The target is the DUF6471 domain-containing protein from Aliarcobacter skirrowii.

Target sequence: MIIYDTLPRNIVKSNMKLRGISSKQMVELLKLKGIEMDVKSFNNKMYRGSFSAVFFIKCLKAMNVKSIELDIFDEESFV

Starting minibinder: SSSRLKMRVDLYYEDGDDDDEAKLKRKMKRAAKKLIKKAKKKAKEDDDEDWFKKAKKKIKKVAKKMWDIFKDAFKALGKGEGLEQSFSFSVN

This is the structural model for those sequences.
Amino acid sequence: MIIYDTLPRNIVKSNMKLRGISSKQMVELLKLKGIEMDVKSFNNKMYRGSFSAVFFIKCLKAMNVKSIELDIFDEESFV
Amino acid sequence: SSSRLKMRVDLYYEDGDDDDEAKLKRKMKRAAKKLIKKAKKKAKEDDDEDWFKKAKKKIKKVAKKMWDIFKDAFKALGKGEGLEQSFSFSVN
């Protein structure tokens, strides 16, 4: 399933920024979890926000994100 | 610290837990109920029923959105297709 809503993309990007993980590092982490892609493809997915729910969960697992906090009135505050 | 309402969603579970999908649904439902109760208490303290109605509606919308996202991911991982990916999912 493709998620076109910006919320999952924003959660992934916010956690990458919080943890200091670059797109290159993220691609390497995803490779360890069995997902092969180059940095350009990853950046395109982050730019468009169009990726599957499974990919979203695997990105969070690759960064060792164990919980998400959602601000009910401000989606940009997700950390 | 913020006075805003926040919902926490745990992405992993401890050993011995039940079905991942059923556990996630229960956690999301419980988190939504806790936030609604907290919002009701704050609205009563501030005498702001209109704010409470808006907050309750938003809490339900956010909980449903997150449930739909994670439900689809867990279904894909749990249906043959994701057997090996299910194992890597639980490594964390």
């Amino acid at each position: 399933m493709i998620i076109y809503d910006t919320l999952p993309r924003n959660i992934v990007k916010s956690n990458m920024k919080l943890r200091g993980i670059s797109s290159k590092q993220m691609v390497e982490l995803l490779k360890l979890k069995g997902i092969e892609m180059d940095v350009k493809s990853f950046n395109n997915k982050m730019y468009r926000g169009s990726f599957s729910a499974v990919f979203f969960i695997k990105c969070l697992k690759a960064m060792n994100v164990k919980s998400i906090e959602l601000d009910i009135f401000d989606e940009e505050s997700f950390v | 610290s913020s006075s805003r309402l926040k919902m926490r969603v745990d992405l992993y579970y401890e050993d011995g837990d039940d079905d991942d999908e059923a556990k996630l649904k229960r956690k999301m439902k419980r988190a939504a109920k806790k936030l609604i109760k907290k919002a009701k208490k704050k609205a009563k303290e501030d005498d702001d029923e209109d704010w409470f109605k808006k907050a309750k509606k938003k809490i339900k919308k956010v909980a449903k959105k997150m449930w739909d996202i994670f439900k689809d991911a867990f279904k894909a991982l749990g249906k043959g297709e994701g057997l090996e990916q299910s194992f890597s999912f639980s490594v964390n």

Every structure and outcome here is a model's prediction, not an experimental measurement.

Q: Is it correct that the binder with M7V and W51V outperforms the starting design?

A: No, it is predicted to underperform. The binder's strand residue M7 makes a backbone hydrogen bond to target L70, and W51, in helix 2, rests against target F73. The variant cannot be placed reliably, so its contacts offer no explanation.

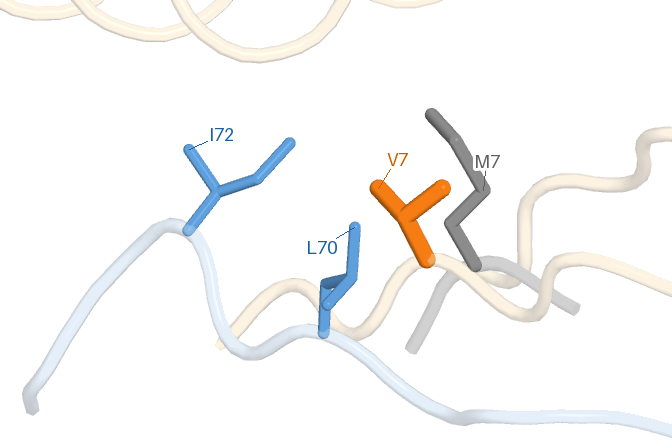
M7V near target L70 and I72, with the old side chain gray, the new one orange and target residues blue. Throughout, dashed lines are the polar contacts of just the one model drawn; the text goes by what most predictions agree on, which may be fewer bonds.

Q: If M7L, R8I and K58V were the only differences, would binding stay the same?

A: No, predicted binding decreases. Originally, the binder's R8 hydrogen-bonds to target S67 and its K58 lies against target I72 and F73. Again the placement is uncertain, and no single mutation can be blamed.

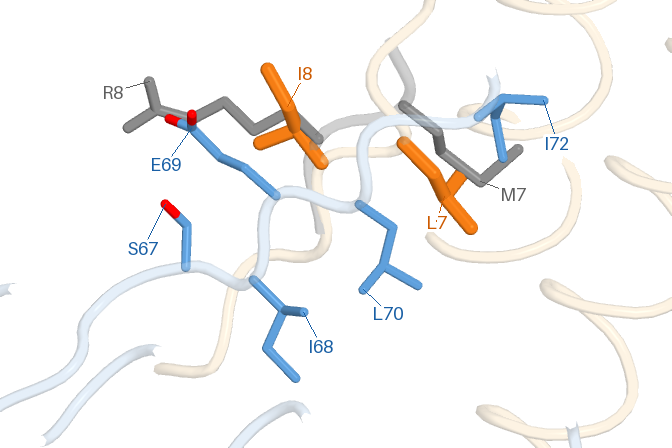
M7L and R8I beside target S67 through L70, and I72.

Q: Does the R4K variant retain less affinity than the starting design?

A: No, it is predicted to hold more, and becomes the best design so far. The binder's loop residue R4 forms salt bridges with target D71 and D74, whereas K4 has no lasting contact. The contacts do not explain this gain.

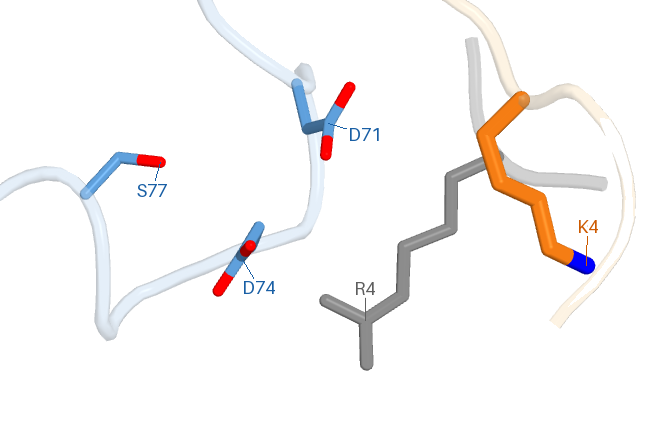
R4K near target D71, D74 and S77.

Q: Would K54R and M66W, both in helix 2, help or hurt?

A: They help in the prediction, and both carry forward. The binder's R54 gains a salt bridge to target E75, where K54 had no stable partner. M66 reaches only target L70, while W66 also meets L7, P8, I11 and F56. The broad ring plausibly fills a hydrophobic pocket, though this step cannot divide the credit.

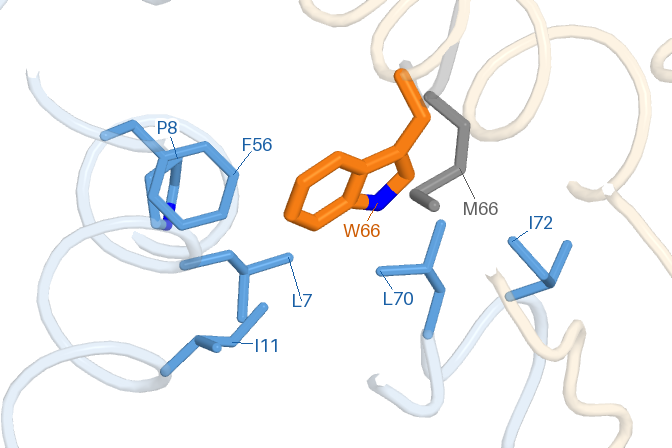
M66W among target L7, P8, I11, F56, L70 and I72.

Q: Does R8K outperform the best design so far?

A: No, it is computed to underperform. The binder's K8 still touches target S67 but loses the hydrogen bond. Arginine's longer, branched polar tip may suit that hydroxyl better.

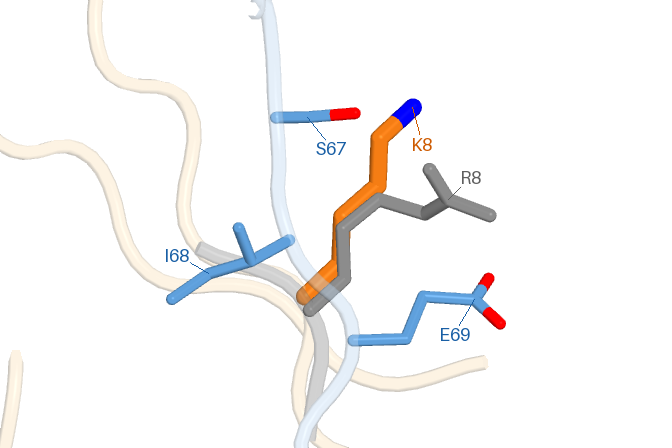
R8K beside target S67, I68 and E69.

Q: With R8I and D48N, would binding remain the same?

A: No, predicted binding falls sharply. The binder's I8 leans on target E69, and its side chain cannot hydrogen-bond to S67. In a binder loop, D48 bonds to target S77 and touches V79; N48 bonds only to the S77 backbone. Losing the S67 bond fits the previous result, but either mutation could contribute.

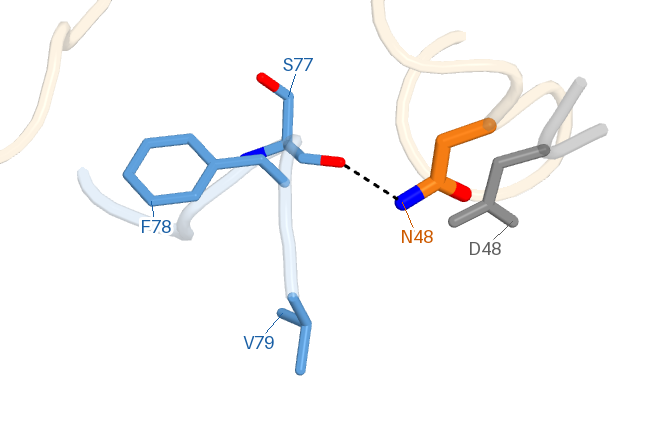
D48N near target S77, F78 and V79.

Q: Does W66M retain less affinity?

A: Yes, far less is predicted. Methionine keeps target L70 but gives up L7, P8, I11 and F56. Because the binder's R54 stays in place, this reversal isolates the value of tryptophan, probably its fuller coverage of the pocket.

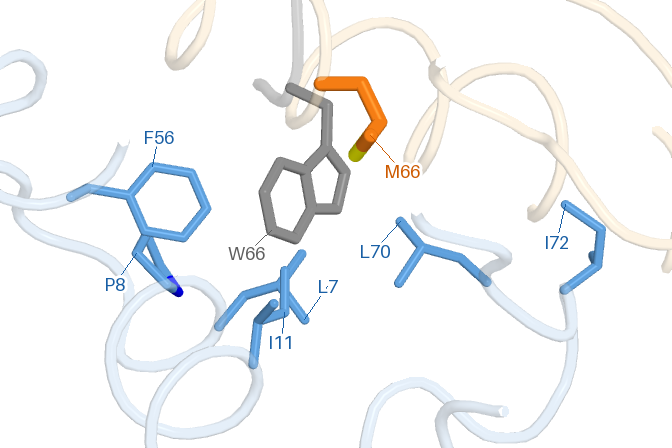
W66M among target L7, P8, I11, F56, L70 and I72.

Q: Would K6M and F87M help or hurt?

A: They hurt badly in the model. On the binder's strand, M6 lies along target E69, L70 and D71 but cannot keep K6's salt bridge to E69. In the binder's final loop, M87 loses F87's contact with target I57. Either the missing charge or the missing ring could matter.

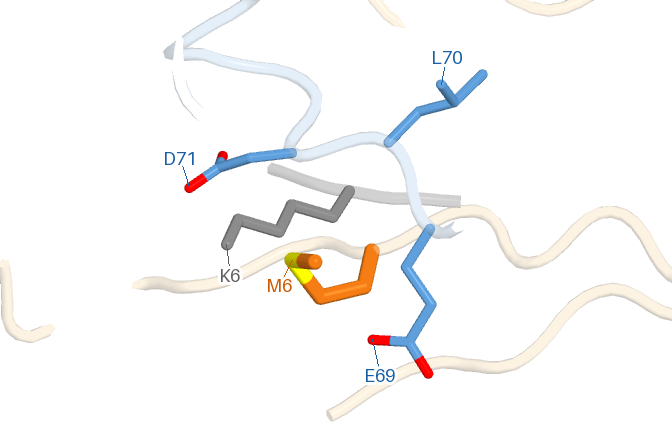
K6M beside target E69, L70 and D71.

Q: Is it correct that L5I with Y12K outperforms the best design so far?

A: No, it is predicted to underperform. The binder's I5 preserves the backbone bonds to target I72 and F73. Its loop residue Y12 lies against target K61 and K66 and bonds to the K61 backbone, all of which K12 loses. Placing a lysine beside two lysines seems the likelier cost, though it is not tested alone.

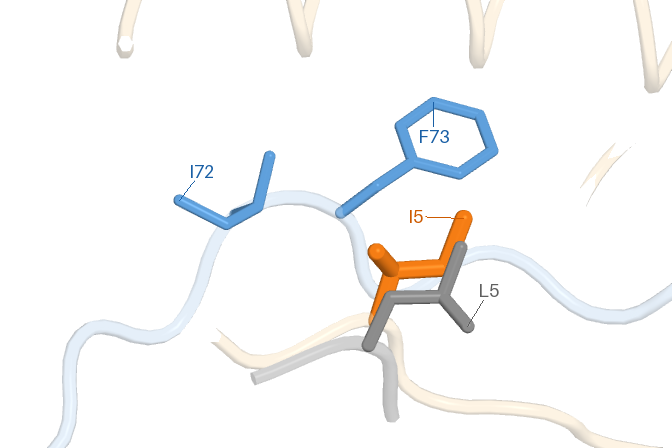
L5I beside target I72 and F73.

Q: If S3R, W51Y and D72E were the only differences, would binding be unchanged?

A: No, predicted binding increases, and all three join the best design so far. The binder's S3 only grazes the target, whereas R3 forms a salt bridge with E75 and lies along E76 and S77, a sensible match for this acidic tail. Y51 keeps target F73 but drops tryptophan's contacts with E75 and S77. The binder's E72, in helix 2, reaches target M1, where D72 merely brushed A53. Their separate shares are unresolved here.

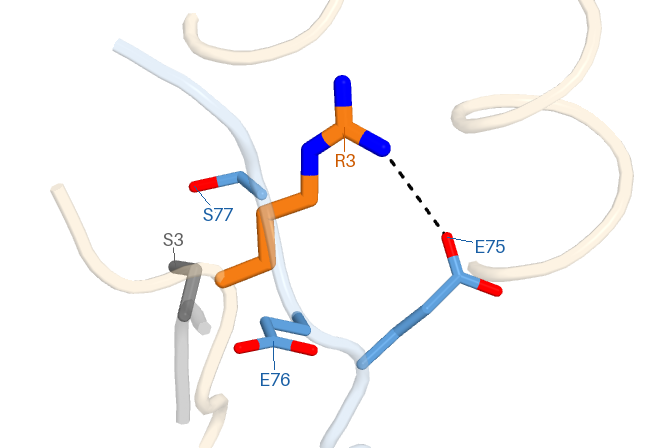
S3R near target E75, E76 and S77.

Q: Does the variant with S2R and E81Q retain less affinity?

A: Yes, it is predicted to retain less. The binder's R2 gains salt bridges to target D74 and E76, which S2 lacks, but Q81 loses the backbone hydrogen bond between binder E81 and target K58. Contacts from binder L11 and Y12 to target K61 also disappear, so losses may outweigh the new charge pairs.

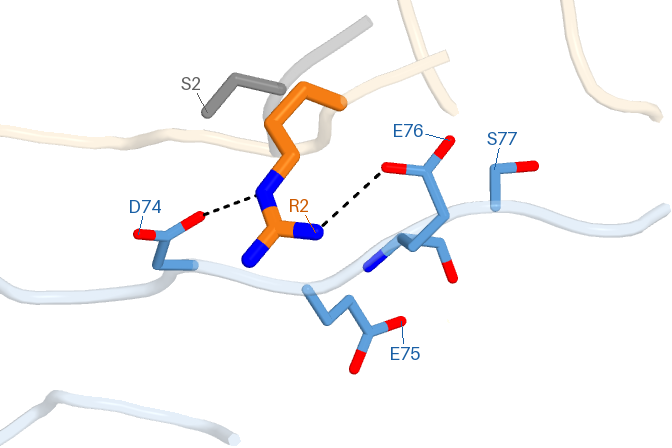
S2R near target D74 through S77.

Q: Would K6R and E72D help or hurt?

A: Neither, really: predicted binding is about level, and they are not kept. The binder's R6 moves its salt bridge from target E69 to D71, while D72 only skims target M1, A53 and V54. One acidic partner may substitute for the other.

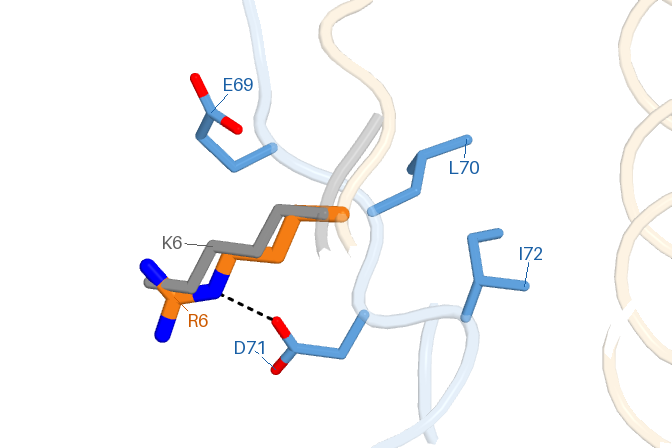
K6R beside target E69 through I72.

Q: Does L35V, in helix 1, outperform the best design so far?

A: No, it is predicted to do far worse. The binder's L35 touches target I72, and V35 does not. Valine is probably too short to complete the hydrophobic cover around that residue.

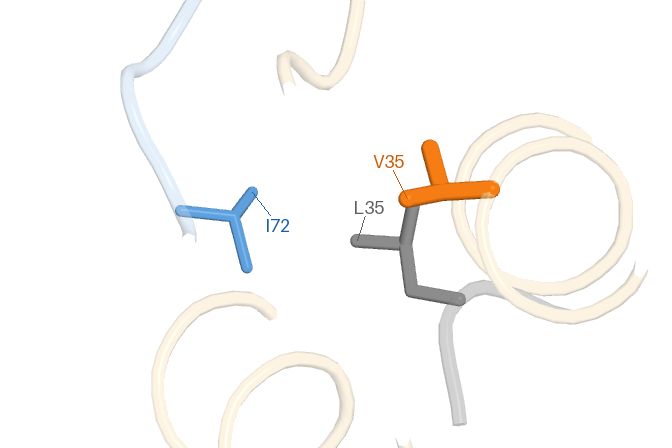
L35V near target I72.

Q: If E72D were the only difference, would binding remain the same?

A: Yes, about the same is predicted, and the binder keeps E72. Both acids touch target M1, so length seems unimportant here. This also suggests that K6R was roughly neutral.

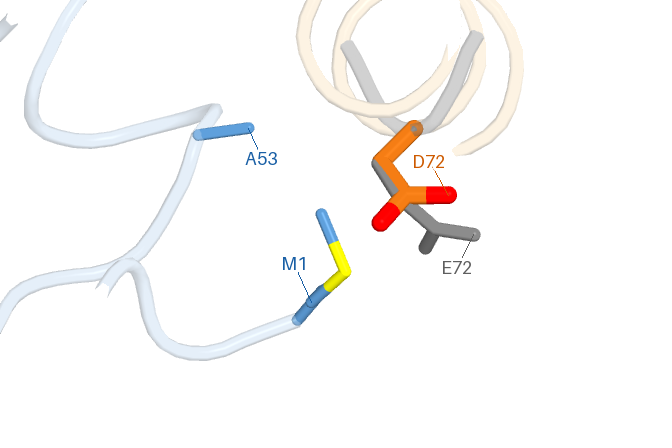
E72D near target M1 and A53.

Q: Does the variant with V9I, M28V and K65D retain less affinity?

A: Yes, much less in the prediction. On the binder's strand, I9 keeps target I68 but loses L70. Binder position 28, in helix 1, has no stable target contact either way. In helix 2, K65D replaces a salt bridge to target D5 with a like charge. Repulsion is plausible, but the three effects are mixed.

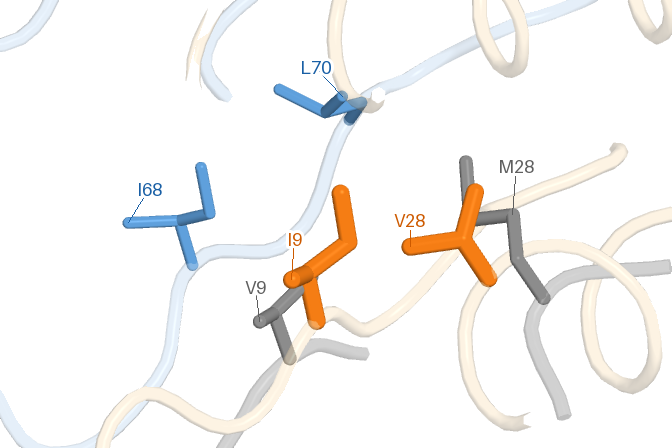
V9I and M28V, shown with target I68 and L70.

Q: Would V9I alone help or hurt?

A: It hurts greatly in the model, enough that the previous drop needs no other cause. The binder's I9 retains valine's contacts with target I68 and L70, yet binder L11, L35 and I69 lose contacts with target K61, I72 and F56, respectively. The extra carbon may crowd a tight interface and shift its neighbours.

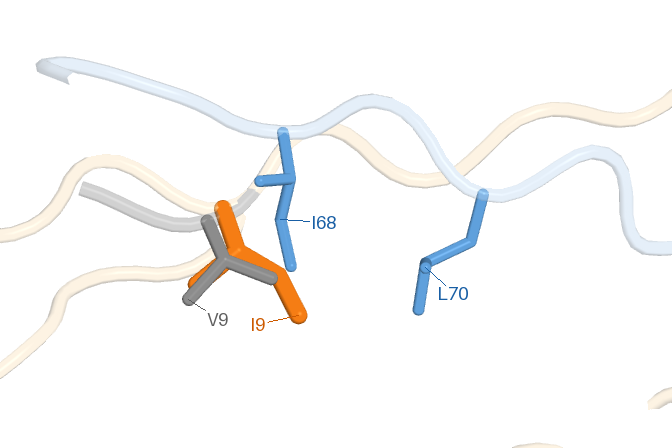
V9I beside target I68 and L70.

Q: Is it correct that K6R with Y51W outperforms the best design so far?

A: No, it is predicted to fall far short. The binder's R6 bridges to both target E69 and D71, and W51 still touches F73, but binder R3 loses its salt bridge to target E75. Since K6R looked neutral earlier, suspicion falls on the bulkier tryptophan, although that remains an inference.

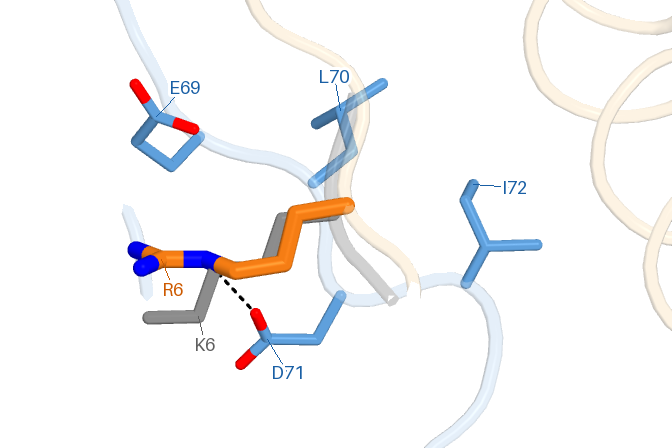
K6R alongside target E69 through I72.

The best design overall carries S3R, R4K, W51Y, K54R, M66W and D72E. It is predicted to bind far better than the start, with a confidently modelled interface.

Final sequence: SSRKLKMRVDLYYEDGDDDDEAKLKRKMKRAAKKLIKKAKKKAKEDDDEDYFKRAKKKIKKVAKKWWDIFKEAFKALGKGEGLEQSFSFSVN

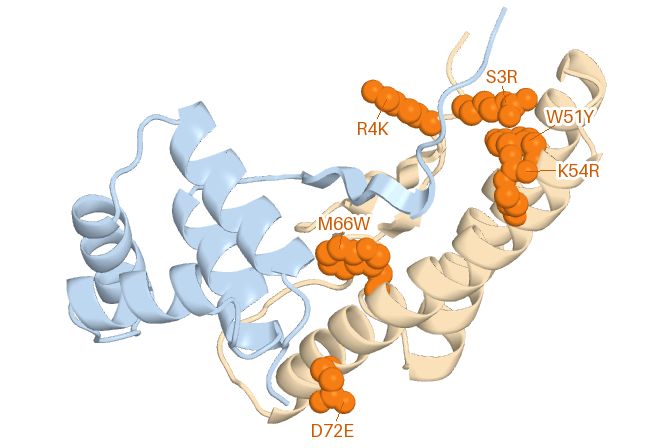
The final complex, with the target pale blue, the binder pale orange and the changed side chains as orange spheres.

So what does this target want? The predictions favor a binder strand that pairs its backbone with the target's, through L5, M7 and V9 and onward to L11, spanning target K66 to F73. Around it they favor closely fitted hydrophobic side chains: tryptophan at binder position 66 for the pocket of target L7, P8, I11, F56 and L70; leucine at 35 to reach target I72; and valine at 9 against target I68 and L70.

Among polar contacts, they favor the binder's R8 for target S67, lysine at 4, and a positive charge at 6 facing target E69 or D71. Evidence from combined mutations more tentatively supports binder R3 and R54 near target E75, Y51 on F73, Y12 by K61, K65 opposite D5 and F87 on I57. Either acid serves at binder position 72.

The predictions argue against shrinking binder positions 35 or 66, enlarging position 9, giving up the hydrogen bond at 8, or assuming that extra salt bridges always improve a design.